# Editing a nanobody against a YCII-related domain-containing protein

The target was a YCII-related domain-containing protein from Rhodobacterales, possibly represented here by a single domain. The site lay across several strands and the adjoining loops and helices, and the binder was a nanobody of 119 residues.

Target sequence: MTHWTVTFQDAPDMARVRADRARRDAHIAFVRAHPELQIGGALAMRPEQDFPGAIWNVEAASRDAVERLILRDPYYVASLRRYQITKWGRLPVTDAPVA

Starting nanobody: QVQLVESGGGLVQAGGSLRLSCAASGYSLILYIVGWYRQAPGKERELVAGITFIGGFTYYADSVKGRFTISRDNAKNTVYLQMNSLKPEDTAVYYCAAQDLLDPDLGYWGQGTQVTVSS

Computed backbone of the complex, before any changes:
Amino acid sequence: MTHWTVTFQDAPDMARVRADRARRDAHIAFVRAHPELQIGGALAMRPEQDFPGAIWNVEAASRDAVERLILRDPYYVASLRRYQITKWGRLPVTDAPVA
Amino acid sequence: QVQLVESGGGLVQAGGSLRLSCAASGYSLILYIVGWYRQAPGKERELVAGITFIGGFTYYADSVKGRFTISRDNAKNTVYLQMNSLKPEDTAVYYCAAQDLLDPDLGYWGQGTQVTVSS
Repeated sequence: MTHWTVTFQDAPDMARVRADRARRDAHIAFVRAHPELQIGGALAMRPEQDFPGAIWNVEAASRDAVERLILRDPYYVASLRRYQITKWGRLPVTDAPVA
Repeated sequence: QVQLVESGGGLVQAGGSLRLSCAASGYSLILYIVGWYRQAPGKERELVAGITFIGGFTYYADSVKGRFTISRDNAKNTVYLQMNSLKPEDTAVYYCAAQDLLDPDLGYWGQGTQVTVSS
């Protein structure tokens, strides 16, 4: 089983999506249905304009499985939410290579 | 530019403990995964433990679970690896590395610190 971190970058209008009662209830049900998904606390920024909107930790067999969770989340809105999927244990590319 | 400085390595007898530190300067680790990697001679570098500064998610390799604990101190911009019940098999150079959560192609390595566990 592989560990992944997802970081989200949300546009300001994403706050309205998160505040929508129906979407919030659907999101909570979604999280309960996926024990492989852990949601970190909201990236509580004041203001949020300079900071990613959320962080997830996911146990999944593949990047595609992680991306499917992202796209099925009731909070996902393609025009408002960007994401990065990071595999744990991957060596950073800026590593000083073998001499 | 982010610089990572490891400390705390050394020689210890089997069953002993060491605490490694990784301090970052020049940039906040808030949007990074910070991991401890180790490499024994002739072996590939492997991730031993990791932590996200935001969210506090942790990871441990099976070989160290229950013996090693990773933690962070946001005020000091520092990550610690508490290594208990050390075994000769833990002998390696230990590297701190930070992986950028917004651009996974970016990251930094520390210089490494030697840990030697004698039987």

All structures and binding outcomes were computed predictions, and none was measured. Each step was compared with the parent, the best design up to that point. Numbering is sequential along each chain, with no antibody scheme, and residues belong to the binder unless assigned to the target.

## p.Asp100Ser + p.Pro104Asn

The sequence containing p.Asp100Ser + p.Pro104Asn was predicted to bind more tightly and became the parent. In CDR3, Pro104 had only grazed the target, whereas Asn104 hydrogen-bonded to target Gln84, Thr86 and the Ile85 backbone. Ser100 brushed target Thr86, where aspartate had made no lasting contact. An amide suits such a polar strand, although the edits were not separated.

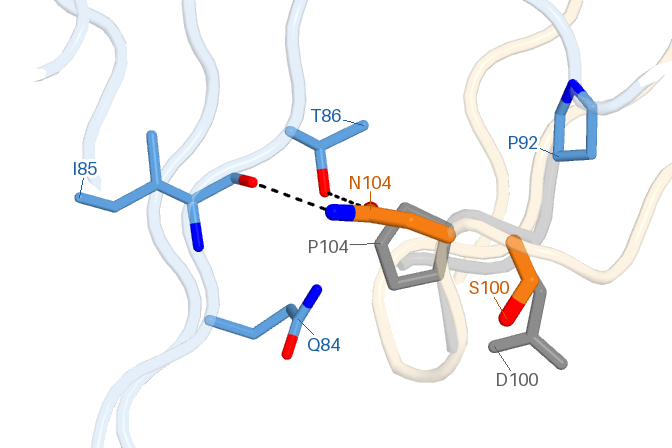
The p.Asp100Ser + p.Pro104Asn edits, with old side chains gray, new ones orange and target Gln84, Ile85 and Thr86 blue. Throughout, dashed lines are the polar contacts of just the one model drawn; the description keeps to bonds found in a majority of the models.

## p.Phe57Gln

Within CDR2, p.Phe57Gln disfavored predicted binding and was discarded. Phenylalanine had rested against target Gln38, Gly40, Ile55, Trp56 and Asn57, of which glutamine retained only Asn57. A flexible amide probably covered this patch less well than a flat ring.

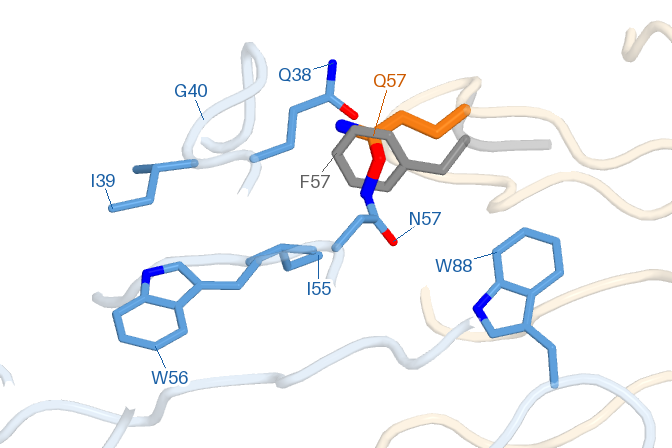
The p.Phe57Gln edit with target Gln38, Gly40, Ile55, Trp56 and Asn57.

## p.Thr52Val + p.Gly55Thr + p.Tyr59Arg

In the model, p.Thr52Val + p.Gly55Thr + p.Tyr59Arg left the nanobody better at binding, and these CDR2 edits were carried forward. Arg59 preserved tyrosine's packing against target His3 and Trp88 while adding a salt bridge to target Glu59. Thr55 reached target Ile55, which Phe57 relinquished, and Val52 still met target Trp88. Either charge pairing or the new packing could have contributed.

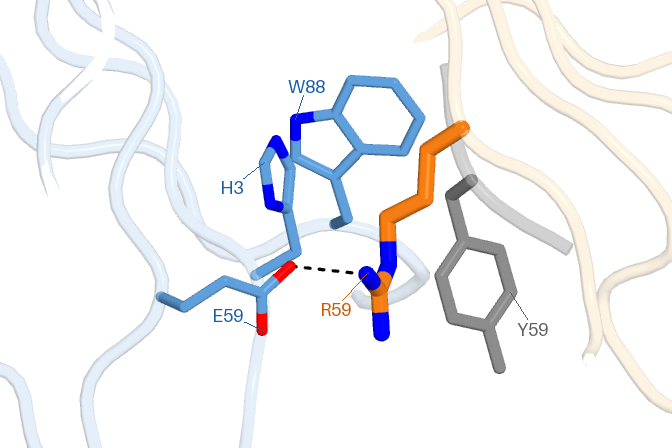
The p.Tyr59Arg edit with target His3, Glu59 and Trp88.

## p.Ile30Arg + p.Tyr32Phe + p.Leu101Gly + p.Asp103Asn

The sequence with p.Ile30Arg + p.Tyr32Phe + p.Leu101Gly + p.Asp103Asn was predicted to bind more tightly and replaced the parent. In CDR1, Arg30 formed a salt bridge to target Asp50, where isoleucine had lacked a steady partner. Gly101 kept the backbone hydrogen bond to target Thr7, while Ile33 took over leucine's packing against target Thr5. Positions 32 and 103 remained peripheral. The salt bridge was a plausible but unisolated cause.

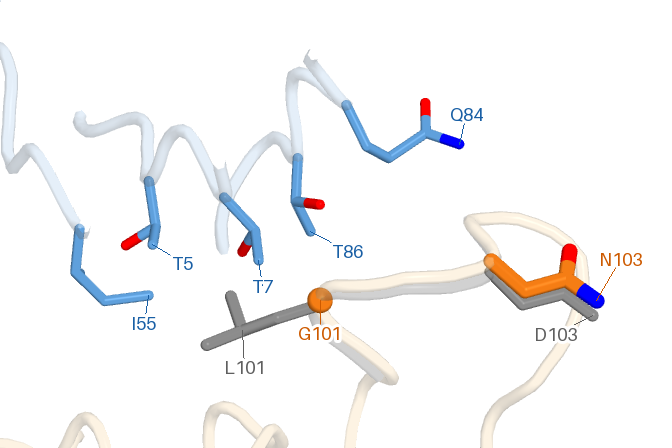
The p.Leu101Gly and p.Asp103Asn edits with target Thr5, Thr7 and Gln84.

## p.Gly50Met + p.Arg59Trp + p.Leu102Thr

At the interface, p.Gly50Met + p.Arg59Trp + p.Leu102Thr strongly disfavored predicted binding and was rejected. No reliable complex emerged. Tryptophan could not reproduce the salt bridge to target Glu59, methionine added bulk near target Trp88, and threonine shortened the side chain lying against target Thr7 and Gln9. Any of these might have been responsible.

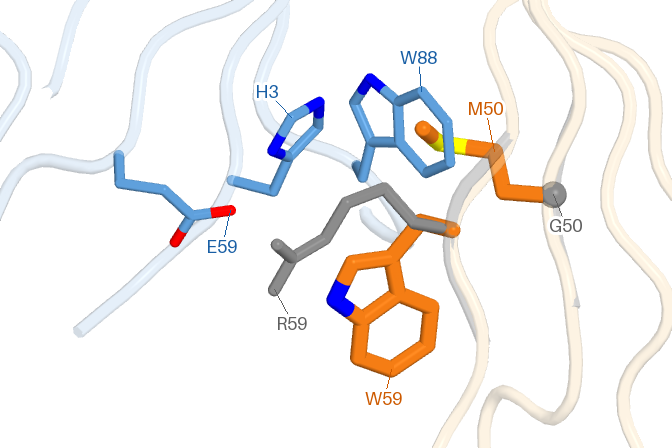
The p.Gly50Met and p.Arg59Trp edits, laid onto the parent's pose, with target His3, Glu59 and Trp88.

## p.Leu31Pro + p.Phe57Tyr

In the model, p.Leu31Pro + p.Phe57Tyr made binding far worse, so the parent stood. The contacts did not explain this: Pro31 still met target Phe51, and Tyr57 kept the ring's packing while adding a hydrogen bond to target Gln38. Proline may have strained CDR1, or the hydroxyl may have been costly to bury.

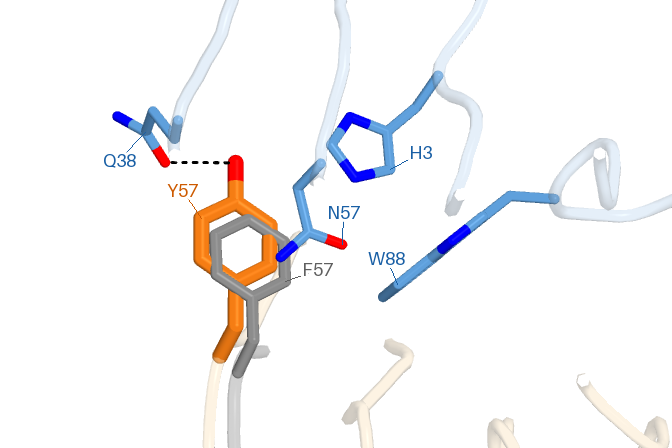
The p.Phe57Tyr edit with target His3, Gln38, Asn57 and Trp88.

## p.Tyr108Asn

The sequence containing p.Tyr108Asn was predicted to bind more tightly and became the parent. Both residues merely skimmed the target near its Leu91, so local contacts offered little explanation. Elsewhere, Arg59 gained a hydrogen bond to target His3, and Leu47 met target Trp88 as Val52 and Phe57 drew back from it. This CDR3 edit may have acted indirectly.

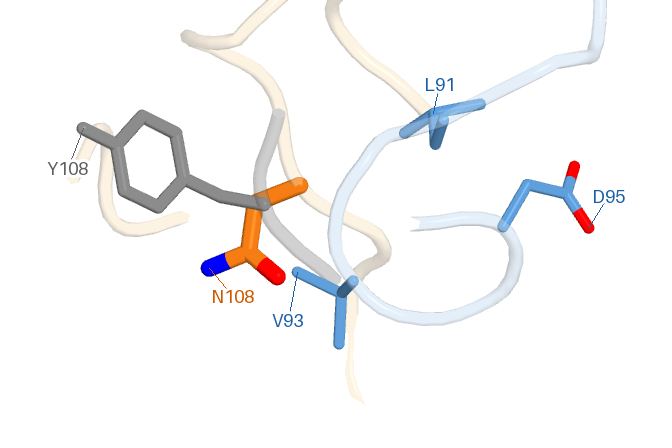
The p.Tyr108Asn edit with target Leu91, Val93 and Asp95.

## p.Leu31Phe + p.Asn104Leu

Within the binding loops, p.Leu31Phe + p.Asn104Leu strongly disfavored predicted binding and was dropped. The model found no convincing placement. Leucine lacked the amide that had bonded to target residues 84 to 86, while phenylalanine enlarged the side chain facing target Phe51. Their effects could not be distinguished.

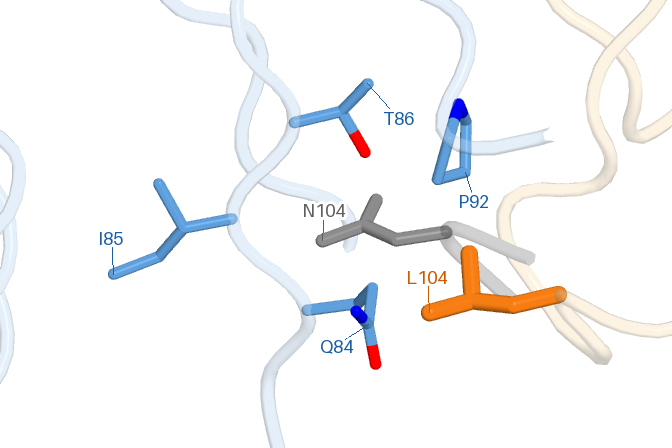
The p.Asn104Leu edit with target Gln84, Ile85 and Thr86.

## p.Arg59Tyr + p.Asn104Pro + p.Asn108Tyr

In the model, p.Arg59Tyr + p.Asn104Pro + p.Asn108Tyr left binding far worse, and these reversions were not kept. Tyr59 still packed against target His3 and Trp88 but lost the salt bridge. Pro104 touched target Gln84 without hydrogen bonding, and Tyr108 had no stable partner. Gln99 also lost bonds to the target backbone. Packing apparently could not replace these polar interactions.

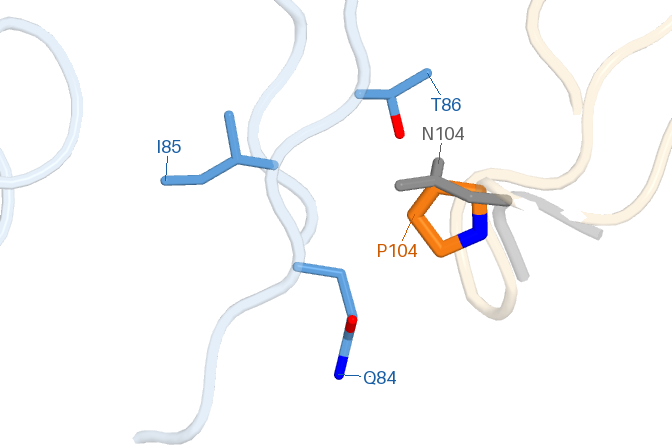
The p.Asn104Pro edit with target Gln84, Ile85 and Thr86.

## p.Arg30Ile + p.Ile33Asp + p.Asn108Tyr

The sequence containing p.Arg30Ile + p.Ile33Asp + p.Asn108Tyr was predicted to bind much more loosely and was discarded. Its docking was uncertain. Besides undoing the favorable edit at 108, it removed the charge paired with target Asp50 and put a carboxylate where Ile33 had nestled against target Thr5, Thr86 and Trp88, probably a poor setting for a charge.

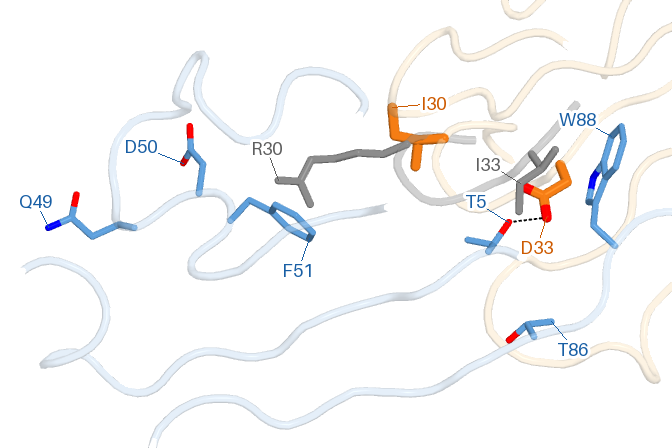
The p.Arg30Ile and p.Ile33Asp edits with target Thr5, Asp50, Thr86 and Trp88.

## p.Leu31Met + p.Thr55Met + p.Gln99Gly

Across the three CDRs, p.Leu31Met + p.Thr55Met + p.Gln99Gly strongly disfavored predicted binding and was rejected. No dependable pose resulted. Gln99 had lain against target Thr86, Trp88 and Leu91 and bonded to the backbone of target Lys87, Gly89 and Arg90, so losing its side chain was plausibly costly. The methionines might also have disturbed packing against target Phe51, Leu43 and Ile55.

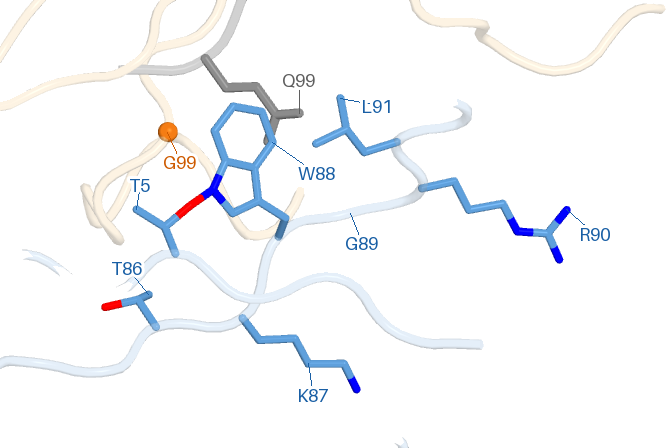
The p.Gln99Gly edit with target residues Thr86 through Leu91.

## p.Arg30Lys + p.Phe57Leu

In the model, p.Arg30Lys + p.Phe57Leu made binding far worse, and the parent was retained. Although both edits were conservative, the complex could not be placed with confidence. Lysine kept the charge but may have paired less well with target Asp50, and leucine lacked the flat face presented to target Gln38 and Asn57.

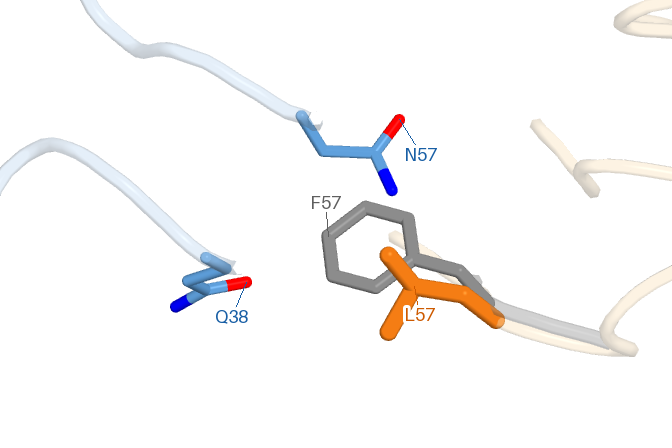
The p.Phe57Leu edit, laid onto the parent's pose, with target Gln38 and Asn57.

## p.Gln99Glu + p.Gly101Ile + p.Asn104Asp

The sequence containing p.Gln99Glu + p.Gly101Ile + p.Asn104Asp was predicted to bind much more loosely and was set aside. Glu99 bonded to the backbone of target Gly89, Arg90 and Leu91 but left target Lys87 and Trp88. Asp104 abandoned target residues 84 to 86, while Ile101 added packing against target Thr7. Carboxylates cannot donate hydrogen bonds as amides do, which may explain the rearrangement.

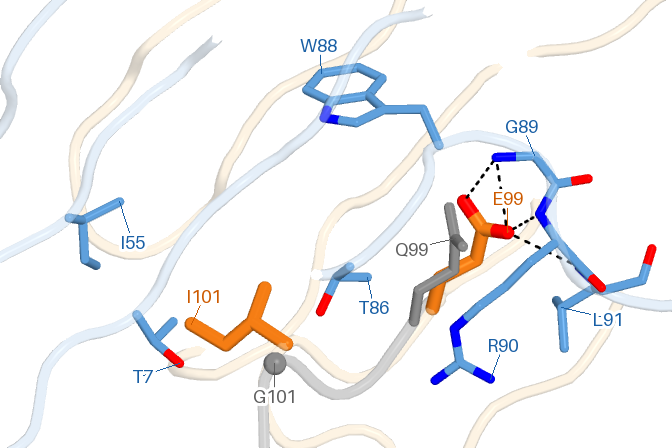
The p.Gln99Glu and p.Gly101Ile edits with target Thr7, Trp88, Gly89, Arg90 and Leu91.

## p.Ile51Val + p.Val52Gln + p.Arg59Tyr

Within CDR2, p.Ile51Val + p.Val52Gln + p.Arg59Tyr strongly disfavored predicted binding and was dropped. Position 51 remained marginal, and Gln52 gained hydrogen bonds to target Thr5 and Asn57. However, Tyr59 lost arginine's links to target Glu59 and its hydrogen bond to target His3, and framework Tyr37 lost its bond to the target Gly89 backbone. The new bonds apparently did not compensate.

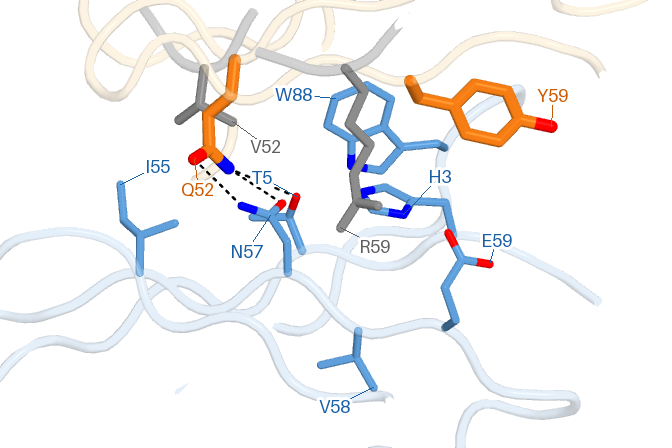
The p.Val52Gln and p.Arg59Tyr edits with target His3, Thr5, Asn57, Glu59 and Trp88.

## p.Ile54Asn

In the model, p.Ile54Asn left the nanobody far worse at binding, and it was rejected. Ile54 in CDR2 had packed against target Leu43, and with asparagine no credible complex was found. Because this edit stood alone, it suggested that the position needed a nonpolar side chain.

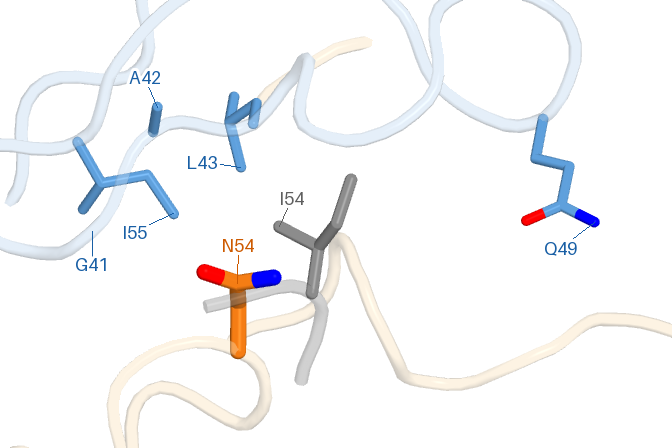
The p.Ile54Asn edit with target Ala42, Leu43 and Ile55.

## p.Ile54Met + p.Arg59Phe + p.Leu102Asn + p.Asp105Gly

The sequence containing p.Ile54Met + p.Arg59Phe + p.Leu102Asn + p.Asp105Gly was predicted to bind much more loosely and was discarded. Its pose was unresolved. The edits reshaped the contact with target Leu43, removed the charge facing target Glu59, and made polar the residue lying against target Thr7, Gln9 and Phe51. Asp105 had only grazed target Pro92. No single cause could be assigned.

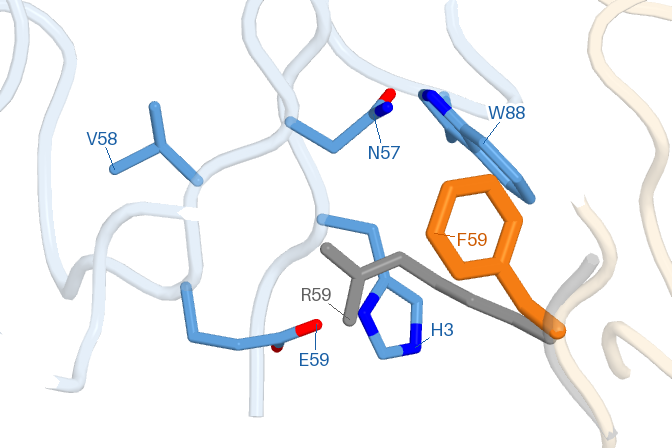
The p.Arg59Phe edit, laid onto the parent's pose, with target His3, Glu59 and Trp88.

## p.Asn104Gln

Within CDR3, p.Asn104Gln disfavored predicted binding and was not kept. Glutamine only brushed target Ile85 and Thr86, losing asparagine's hydrogen bonds, and the Gly101 backbone bond to target Gln84 also disappeared. An extra methylene probably put the same amide out of register.

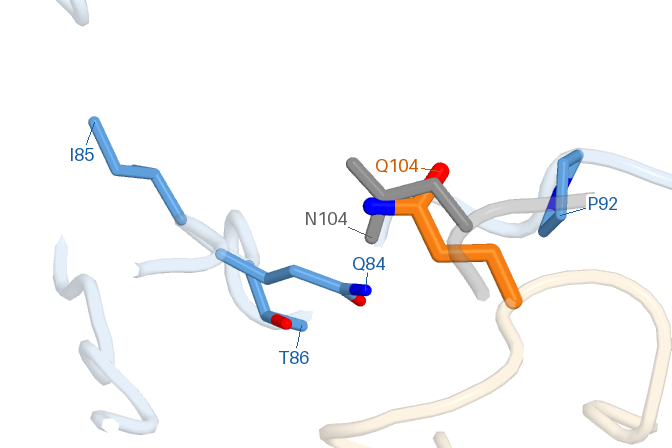
The p.Asn104Gln edit with target Gln84, Ile85 and Thr86.

## p.Arg30Ile + p.Ile33Arg + p.Gly101Leu + p.Asn108Tyr

In the model, p.Arg30Ile + p.Ile33Arg + p.Gly101Leu + p.Asn108Tyr made binding far worse, so the parent stood. Arg33 added hydrogen bonds to target Thr5 and the backbone of target Thr86 and Lys87, but the pose shifted. The salt bridges to target Asp50 and Glu59 vanished, Leu101 lacked glycine's backbone bond to target Gln84, and Tyr108 made no lasting contact. These losses probably outweighed the local gains.

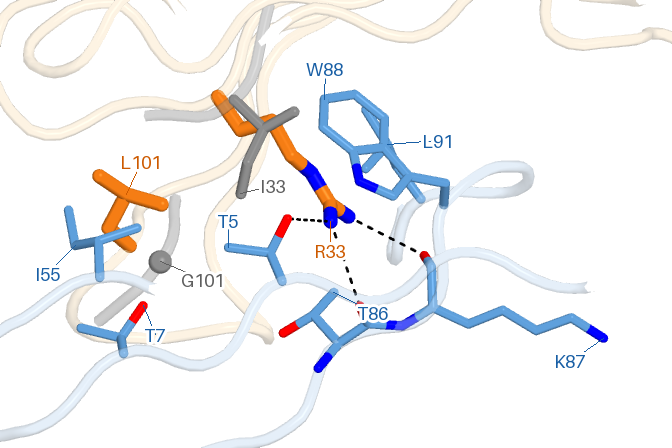
The p.Ile33Arg and p.Gly101Leu edits with target Thr5, Thr7, Thr86 and Lys87.

## The resulting design

The best design was the parent established by p.Tyr108Asn, which also carried the edits of the first, third and fourth steps. It had a confidently modeled interface and was predicted to bind far better than the starting nanobody.

Final sequence: QVQLVESGGGLVQAGGSLRLSCAASGYSLRLFIVGWYRQAPGKERELVAGIVFITGFTRYADSVKGRFTISRDNAKNTVYLQMNSLKPEDTAVYYCAAQSGLNNDLGNWGQGTQVTVSS

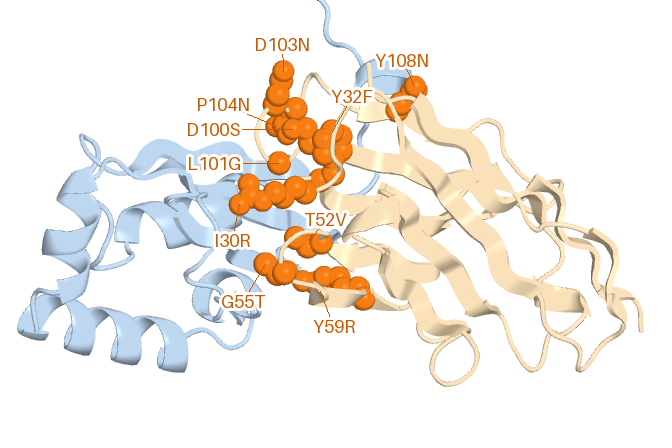
The final complex, with the target pale blue, the nanobody pale orange and side chains differing from the start as orange spheres.

## What the predictions favored

Single edits gave the clearest guidance. The predictions favored nonpolar Ile54 against target Leu43, aromatic Phe57 against target Gln38 and Asn57, the short amide of Asn104 along target residues 84 to 86, and asparagine over tyrosine at peripheral position 108.

Combined edits gave weaker support to Arg30 and Arg59 opposite target Asp50 and Glu59, and to the neutral amide of Gln99 along the backbone of target residues 87 to 90. The favored design also placed Gly101 against the target strands, Ile33 against target Trp88, and Leu31 and Leu102 against target Phe51.

The predictions argued against polar replacements at 54 and 57 and against lengthening Asn104. Less directly, they disfavored charge at 33, acids at 99 and 104, and aromatic replacements for Arg59. New hydrogen bonds did not rescue designs that gave up the established polar contacts.